# Side-chain edits in a minibinder against UPF0102 protein CG405_02295

The target was UPF0102 protein CG405_02295, from Bifidobacteriaceae.

Target sequence: MTYKQNEYYTDDVGLKEEILNRIAEIEVELCDFSIPNKTIGNLGEEYASLKLILKNWILLDRNWHSRFGELDVVMMDPFGRIVFIEVKTRRSVRFGTPLEAVTNEKCLKTHKAGFKWLDEHNFFKHRKIRFDVVSILISKDKNIQLRHILGAF

Starting minibinder sequence: MYAPKNEKEAKKLAELLKEADKLIKKMVKKLKKEGASEEEIERVIEKINDAYVRIYKKLVKEEEEEEEEEQ

Backbone model:
């Protein structure tokens, strides 16, 4: 689903209903294990973004790339902070993750990408920043667990 | 969903948030002097930022409607 403002109501009630409907659609897709894992990553990022928009966060950017690293989601929280969010979407409780073993290296790449993003969006340069993780775990029981870890790195 | 579509929109959001910061600083100082709880202070900050974000969204929508009418 693309983020096109022209297709949505601008009052809070109508927009909230559109977001909830899209979330429900994504939940169906995340639980459909015939959909390739590559696709669920993008769905997970959209899912996390929509859940936070319901909490009055503002989406600023997605899938931003630099030569130092990439940013999954960039948002503004209700306190005016710029928050760089890494979204991890996984199916099955069997996912132990070797990626956690190299977290410090990933942290450095993400921090460099975040500071580069701020450099290119200099009008935000005085905002406080934070780096978060959103973990989305989808079980075969069609159970979706979302954990938002503030300041995770 | 409400990602700024271009640099102009992102700059407008940043400018509005700078104005929100000025009001927030004044209100937090007043609330602390009055002995407000941390939760009350946080709620006021959220309300102020939300108000400015709503102004931003309204301005962006009005500009889009004007551009569509000119076409």
């Amino acid at each position: 689903m693309t983020y096109k403002q022209n297709e949505y109501y601008t009052d809070d009630v109508g927009l909230k209903e559109e977001i909830l409907n899209r979330i429900a659609e994504i939940e169906v897709e995340l639980c459909d294990f015939s959909i390739p894992n590559k696709t669920i990553g993008n769905l997970g990022e959209e899912y996390a973004s929509l859940k936070l928009i319901l909490k009055n966060w503002i989406l600023l950017d997605r899938n931003w790339h630099s030569r130092f690293g990439e940013l999954d989601v960039v948002m503004m929280d209700p306190f005016g902070r710029i928050v760089f969010i890494e979204v991890k979407t996984r199916r099955s409780v069997r996912f132990g993750t070797p990626l956690e073993a190299v977290t410090n290296e990933k942290c450095l790449k993400t921090h460099k990408a975040g500071f580069k993003w701020l450099d290119e969006h200099n009008f935000f340069k005085h905002r406080k920043i934070r780096f978060d993780v959103v973990s989305i775990l989808i079980s075969k029981d069609k159970n979706i667990q979302l954990r938002h870890i503030l300041g995770a790195f | 969903m409400y990602a700024p579509k271009n640099e102009k929109e992102a700059k407008k959001l940043a400018e509005l948030l700078k104005e929100a910061d000025k009001l927030i600083k004044k209100m937090v100082k007043k609330l602390k002097k009055e002995g407000a709880s941390e939760e009350e202070i946080e709620r006021v900050i959220e309300k102020i930022n939300d108000a400015y974000v709503r102004i931003y969204k309204k301005l962006v929508k009005e500009e889009e409607e004007e551009e569509e009418e000119e076409q």

All structures and effects described here came from a structure prediction model rather than from measurement, and real binding may differ.

1. The edit p.Ile45Phe gave a large predicted loss against the starting design, which served as the baseline. Ile45, in the binder's second helix, had packed against target Phe79, whereas the variant could not be placed confidently on the target. Both side chains are hydrophobic, so the larger, rigid ring probably fitted the space poorly.

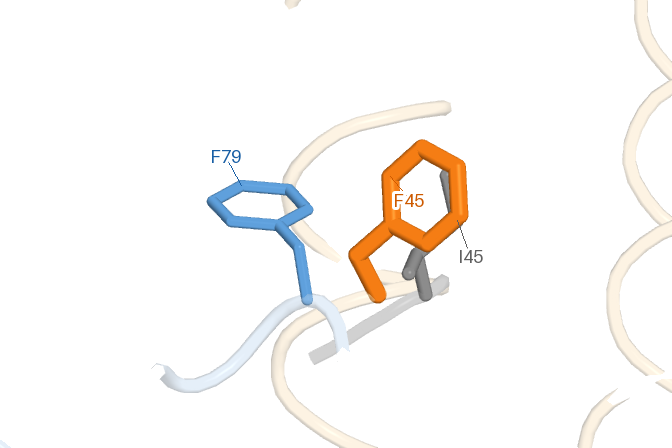
The p.Ile45Phe variant laid onto the baseline pose, with the old side chain gray, the new one orange and target Phe79 blue. The close-ups each come from a single predicted structure, whose polar contacts are dashed; the description keeps to bonds found in a majority of the models.

2. Farther along the second helix, p.Lys61Ile was predicted to weaken binding and was dropped. Lys61 had made no steady contact with the target, and the variant's pose was uncertain, so the contacts did not explain the loss.

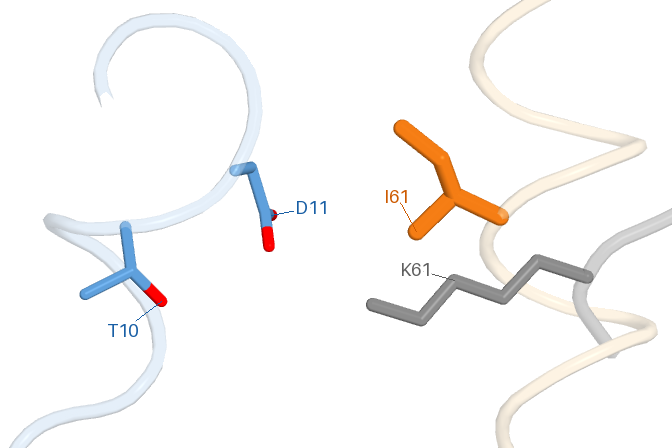
The edit p.Lys61Ile, shown with target Thr10 and Asp11.

3. With p.Asn49Ala, the modelled interaction got much weaker. Asn49, in the binder's second helix, had formed a hydrogen bond to the backbone of target Pro78. A methyl side chain cannot make that bond, which may be why no reliable pose emerged with alanine. Asparagine was retained.

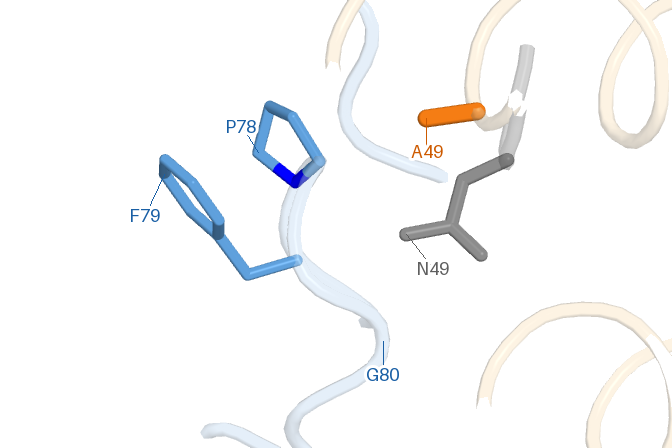
The p.Asn49Ala variant overlaid on the baseline pose, with target Pro78, Phe79 and Gly80.

4. In the first helix, p.Leu13Glu was expected to hurt binding badly and was discarded. Leu13 had only grazed target Ile58, Leu60 and Phe124, yet the glutamate variant had no dependable placement. Bringing a charge next to these hydrophobic residues probably cost it contact with water without supplying a polar partner.

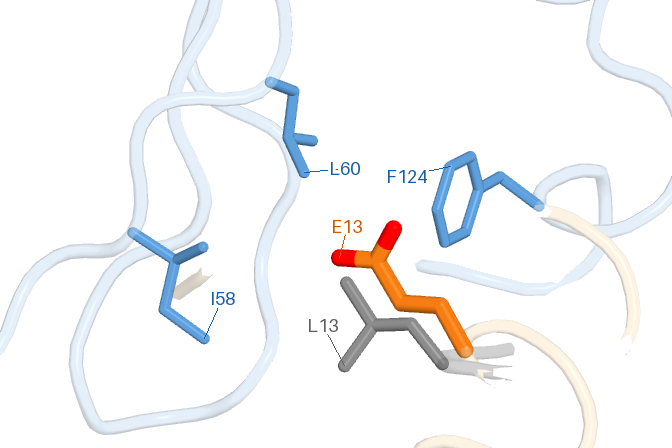
The p.Leu13Glu variant on the baseline pose, with target Ile58, Leu60 and Phe124.

5. A large predicted loss followed p.Ala14Leu. Ala14, in the binder's first helix, had rested against target Phe123 and Phe124, while leucine left the pose unresolved. The helix may have approached these rings too closely to accommodate a bulky side chain, and alanine stayed.

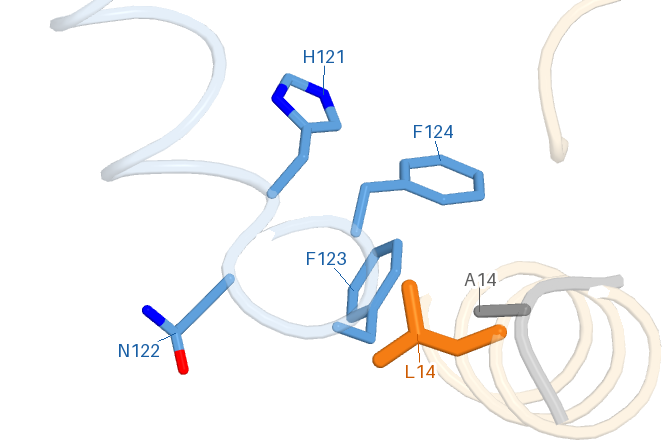
The p.Ala14Leu variant superimposed on the baseline pose, with target His121 through Phe124.

6. The edit p.Met1Thr was predicted to diminish binding and was set aside. In the binder's N-terminal loop, Met1 had touched target Ile19 and Leu50. The variant's contacts were uncertain, but the shorter, more polar threonine was plausibly a poorer match for those aliphatic side chains.

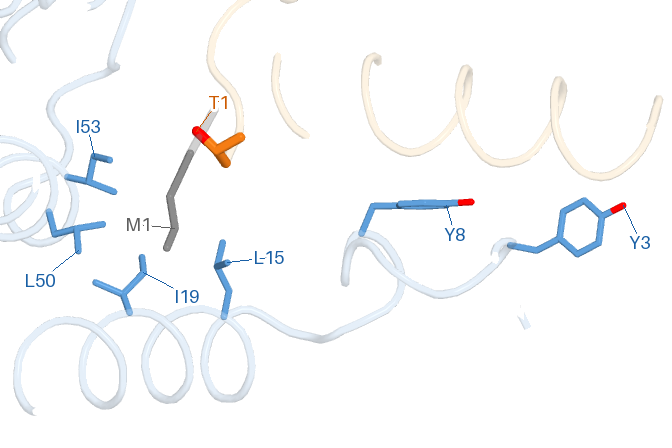
The edit p.Met1Thr, with target residues including Ile19 and Leu50.

7. The modelled interaction got weaker with p.Ala10Val, so the baseline stood. Ala10, in the binder's first helix, had packed against target Phe123, and valine yielded no trustworthy pose. Valine branches right beside the backbone, a shape that may have crowded this contact or suited the helix less well.

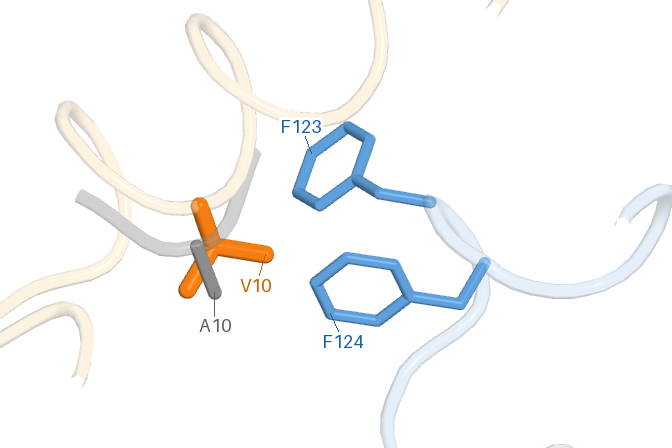
The edit p.Ala10Val beside target Phe123 and Phe124.

8. In the N-terminal loop, p.Tyr2Thr was predicted to weaken binding greatly and was not kept. Tyr2 had lain against target Leu15, but the variant's position was unclear. Threonine probably could not replace the broad packing surface of the aromatic ring.

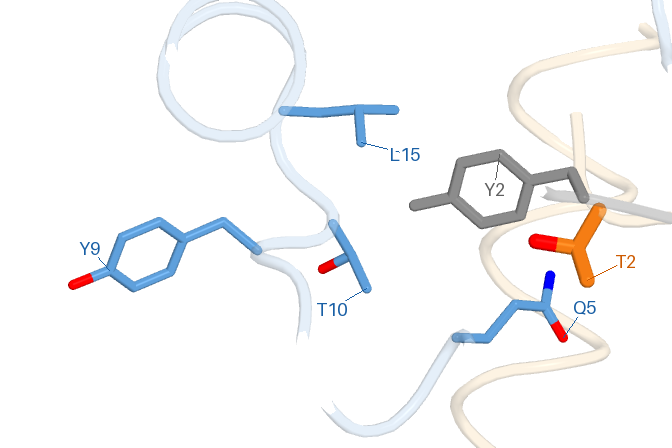
The p.Tyr2Thr variant on the baseline pose, with target Gln5, Tyr9, Thr10 and Leu15.

9. The edit p.Ala10Lys gave a large predicted gain and entered the baseline. Lysine kept alanine's contact with target Phe123 and added packing against His121, a hydrogen bond to the Leu60 backbone and a salt bridge with Asp61, all on the target. Nearby, binder Glu7 exchanged its packing on target Phe123 for a hydrogen bond to His121. Unlike valine, lysine is long and unbranched, which apparently let it pass along the rings and deliver a positive charge to polar partners.

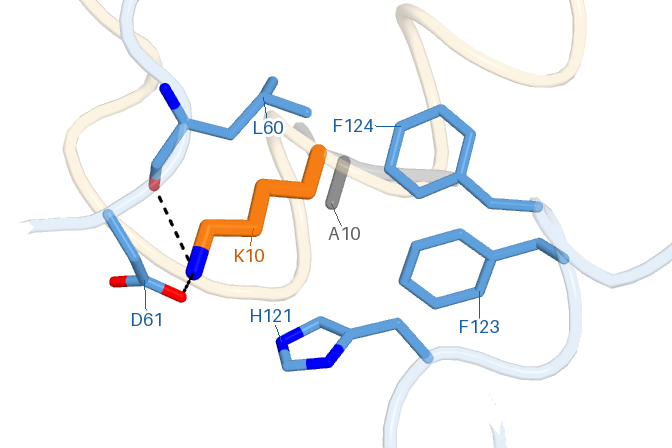
The edit p.Ala10Lys among target Leu60, Asp61, His121, Phe123 and Phe124.

10. The paired edits p.Glu42Asp/p.Glu46Arg were expected to help, and both were carried forward. Before and after, these second-helix positions packed against a target loop, 42 on Phe79 and 46 on Pro78 and Phe79. Arginine can lie favorably against an aromatic ring, but the unchanged contacts offered no clear explanation, and neither edit could be credited alone.

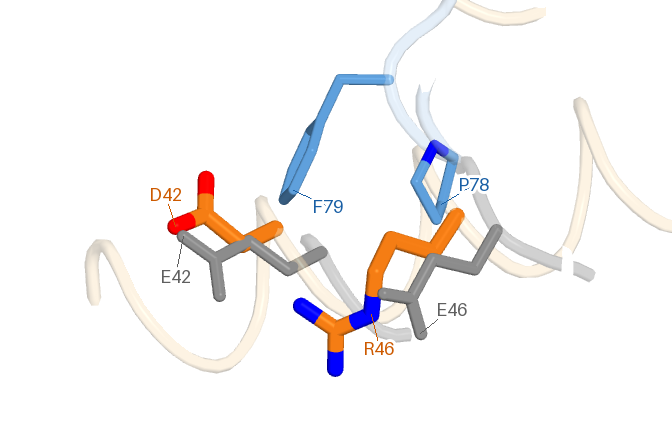
The edits p.Glu42Asp/p.Glu46Arg, with target Pro78 and Phe79.

11. In the first helix, p.Lys11Tyr was predicted to diminish binding sharply and was dropped. Lys11 had packed against target Phe123, presumably through its flexible hydrocarbon stem. Tyrosine gave no credible pose, suggesting that a stiff ring could not settle into the same space, even with an aromatic neighbor.

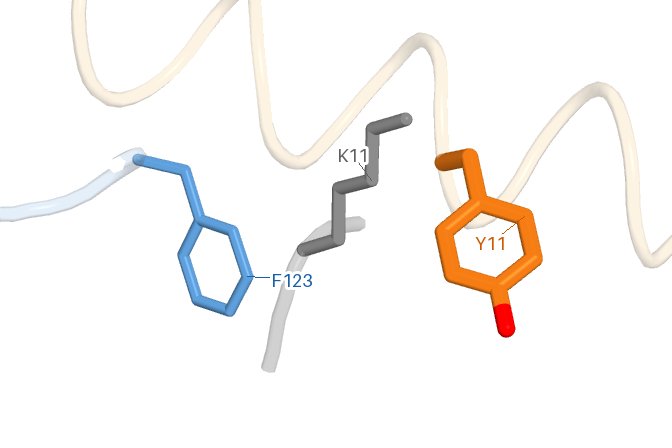
The p.Lys11Tyr variant overlaid on the baseline pose, with target Phe123.

12. With p.Asp21Glu, the modelled interaction became far weaker, and aspartate stayed. Asp21, in the binder's first helix, had formed a salt bridge with target Arg127, whereas the variant could not be positioned reliably. Glutamate keeps the charge but adds a methylene group, so the pairing probably depended on precise reach.

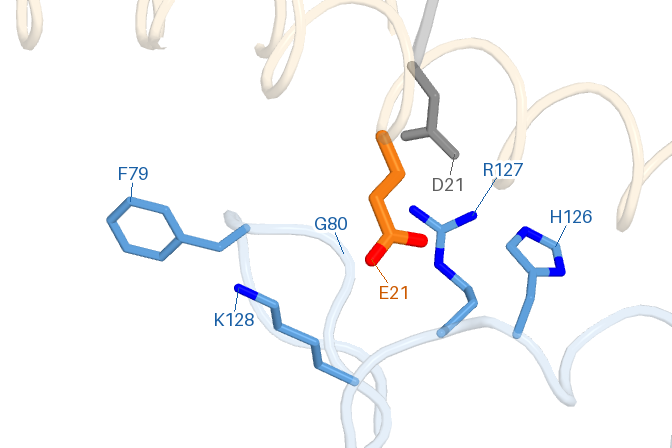
The p.Asp21Glu variant on the baseline pose, with target residues including Arg127.

13. The combination p.Asp21Glu/p.Asn49Ala produced a large predicted loss and was discarded. It altered the binder's partners for target Arg127 and the Pro78 backbone, and left the pose in doubt. Each edit had been unfavorable alone, and nothing suggested that one compensated for the other.

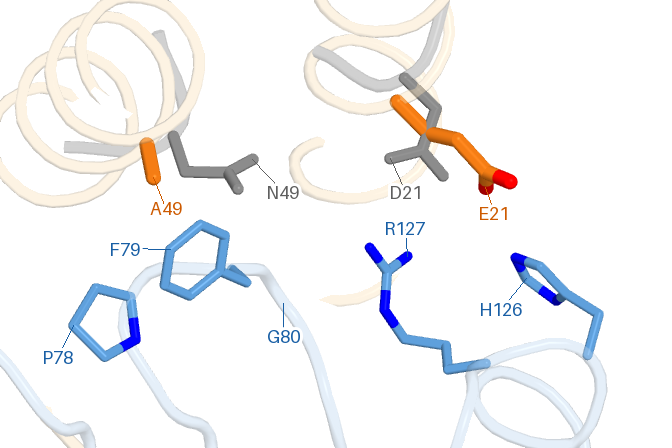
The p.Asp21Glu/p.Asn49Ala variant on the baseline pose, with target residues including Pro78 and Arg127.

14. The edit p.Asp50Gly left predicted binding essentially unchanged. Asp50, in the binder's second helix, had only brushed target Asn56, and glycine made no consistent contact. The side chain seemed to contribute little, but without a gain the baseline kept it.

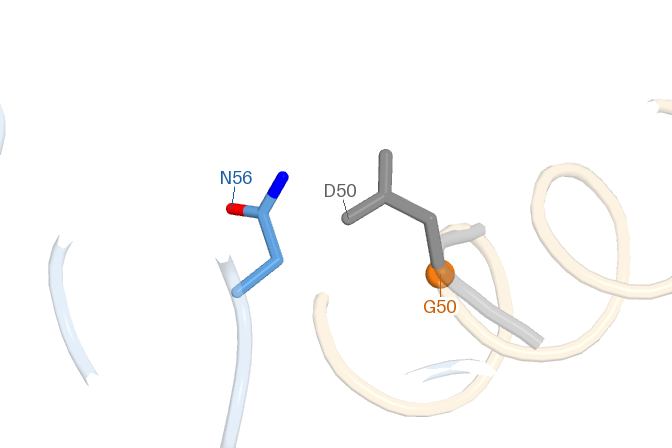
The edit p.Asp50Gly near target Asn56.

15. In the second helix, p.Asp42Val was expected to hurt binding severely and was not adopted. Asp42, like glutamate before it, had packed against target Phe79, while valine gave no convincing placement. The site may have preferred an acidic side chain or tolerated branching near the backbone poorly, though the contacts did not settle this.

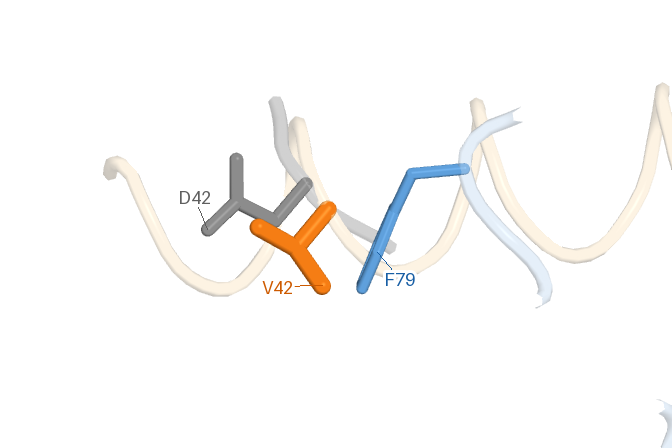
The edit p.Asp42Val beside target Phe79.

16. Together, p.Ala14Ser/p.Asn49Thr were predicted to weaken binding greatly, leaving the baseline unchanged. Binder Ala14 had packed against target Phe123 and Phe124, and binder Asn49 had bonded to the backbone of target Pro78; the variant's arrangement was uncertain. Serine may have been too polar for the rings, or threonine too short for the hydrogen bond, but the trial did not separate these effects.

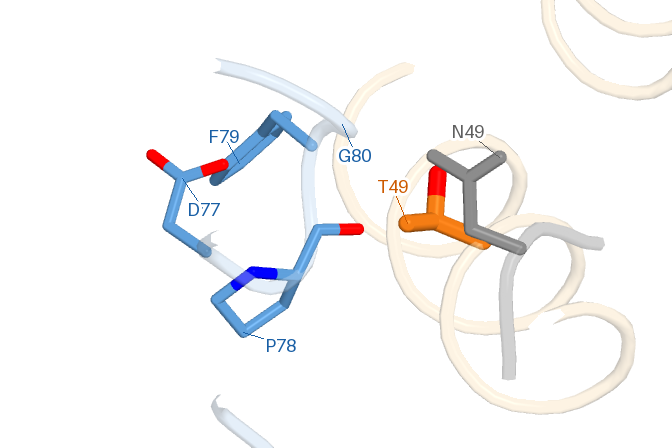
The p.Asn49Thr edit, with its variant laid onto the baseline pose beside target Asp77 through Gly80.

17. The edit p.Arg46Leu was predicted to boost binding and was kept. Leucine packed against target Pro78 and Phe79, just as arginine and glutamate had from this second-helix position. With the partners unchanged, the gain plausibly came from matching two nonpolar rings with an uncharged, hydrophobic side chain.

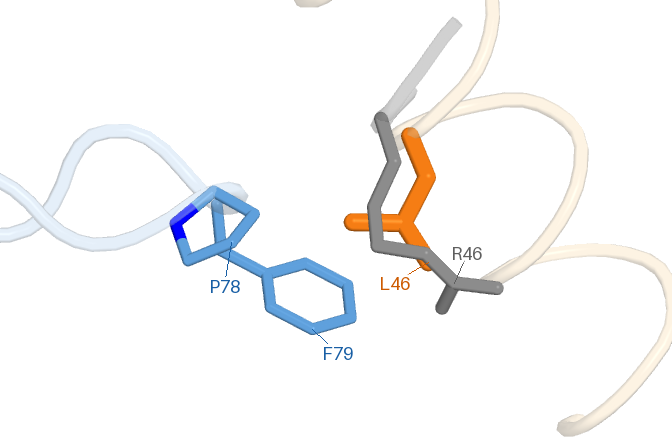
The edit p.Arg46Leu, with target Pro78 and Phe79.

The best design overall carried p.Ala10Lys/p.Glu42Asp/p.Glu46Leu relative to the start, a large predicted gain with a confidently modelled interface.

Final sequence: MYAPKNEKEKKKLAELLKEADKLIKKMVKKLKKEGASEEEIDRVILKINDAYVRIYKKLVKEEEEEEEEEQ

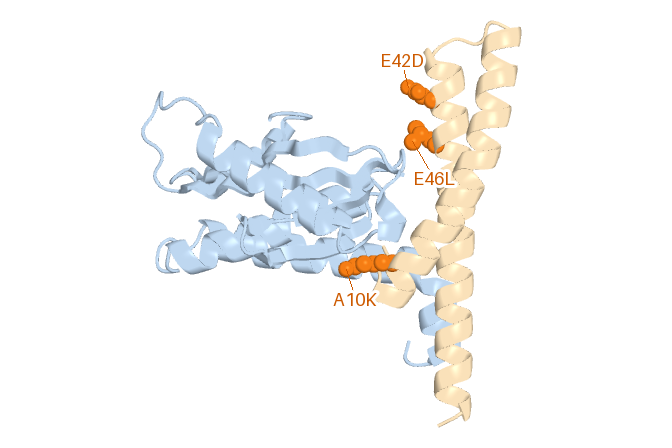
The whole final complex, with the target pale blue, the binder pale orange and side chains that differ from the start as orange spheres.

On the binder's first helix, the predictions favored lysine at 10 to reach target Asp61 and the Leu60 backbone, and aspartate at 21 to pair with target Arg127. Between them, flexible Lys11 met target Phe123, small Ala14 fitted against target Phe123 and Phe124, and nonpolar Leu13 lay on target Ile58.

On the second helix, they favored Asp42, aliphatic Ile45 and Leu46, and hydrogen-bonding Asn49 around the target's Pro78–Phe79 loop. Binder Lys61, which formed a salt bridge with target Asp11 in the final model, also appeared worth keeping. So did binder Met1 and Tyr2, although their early contacts were absent from that model.

The changes to avoid, according to the predictions, were bulky replacements at binder positions 11, 14 and 45, valine at 10 or 42, threonine at 1 or 2, a negative charge at 13, a longer acid at 21 and removal of the amide at 49.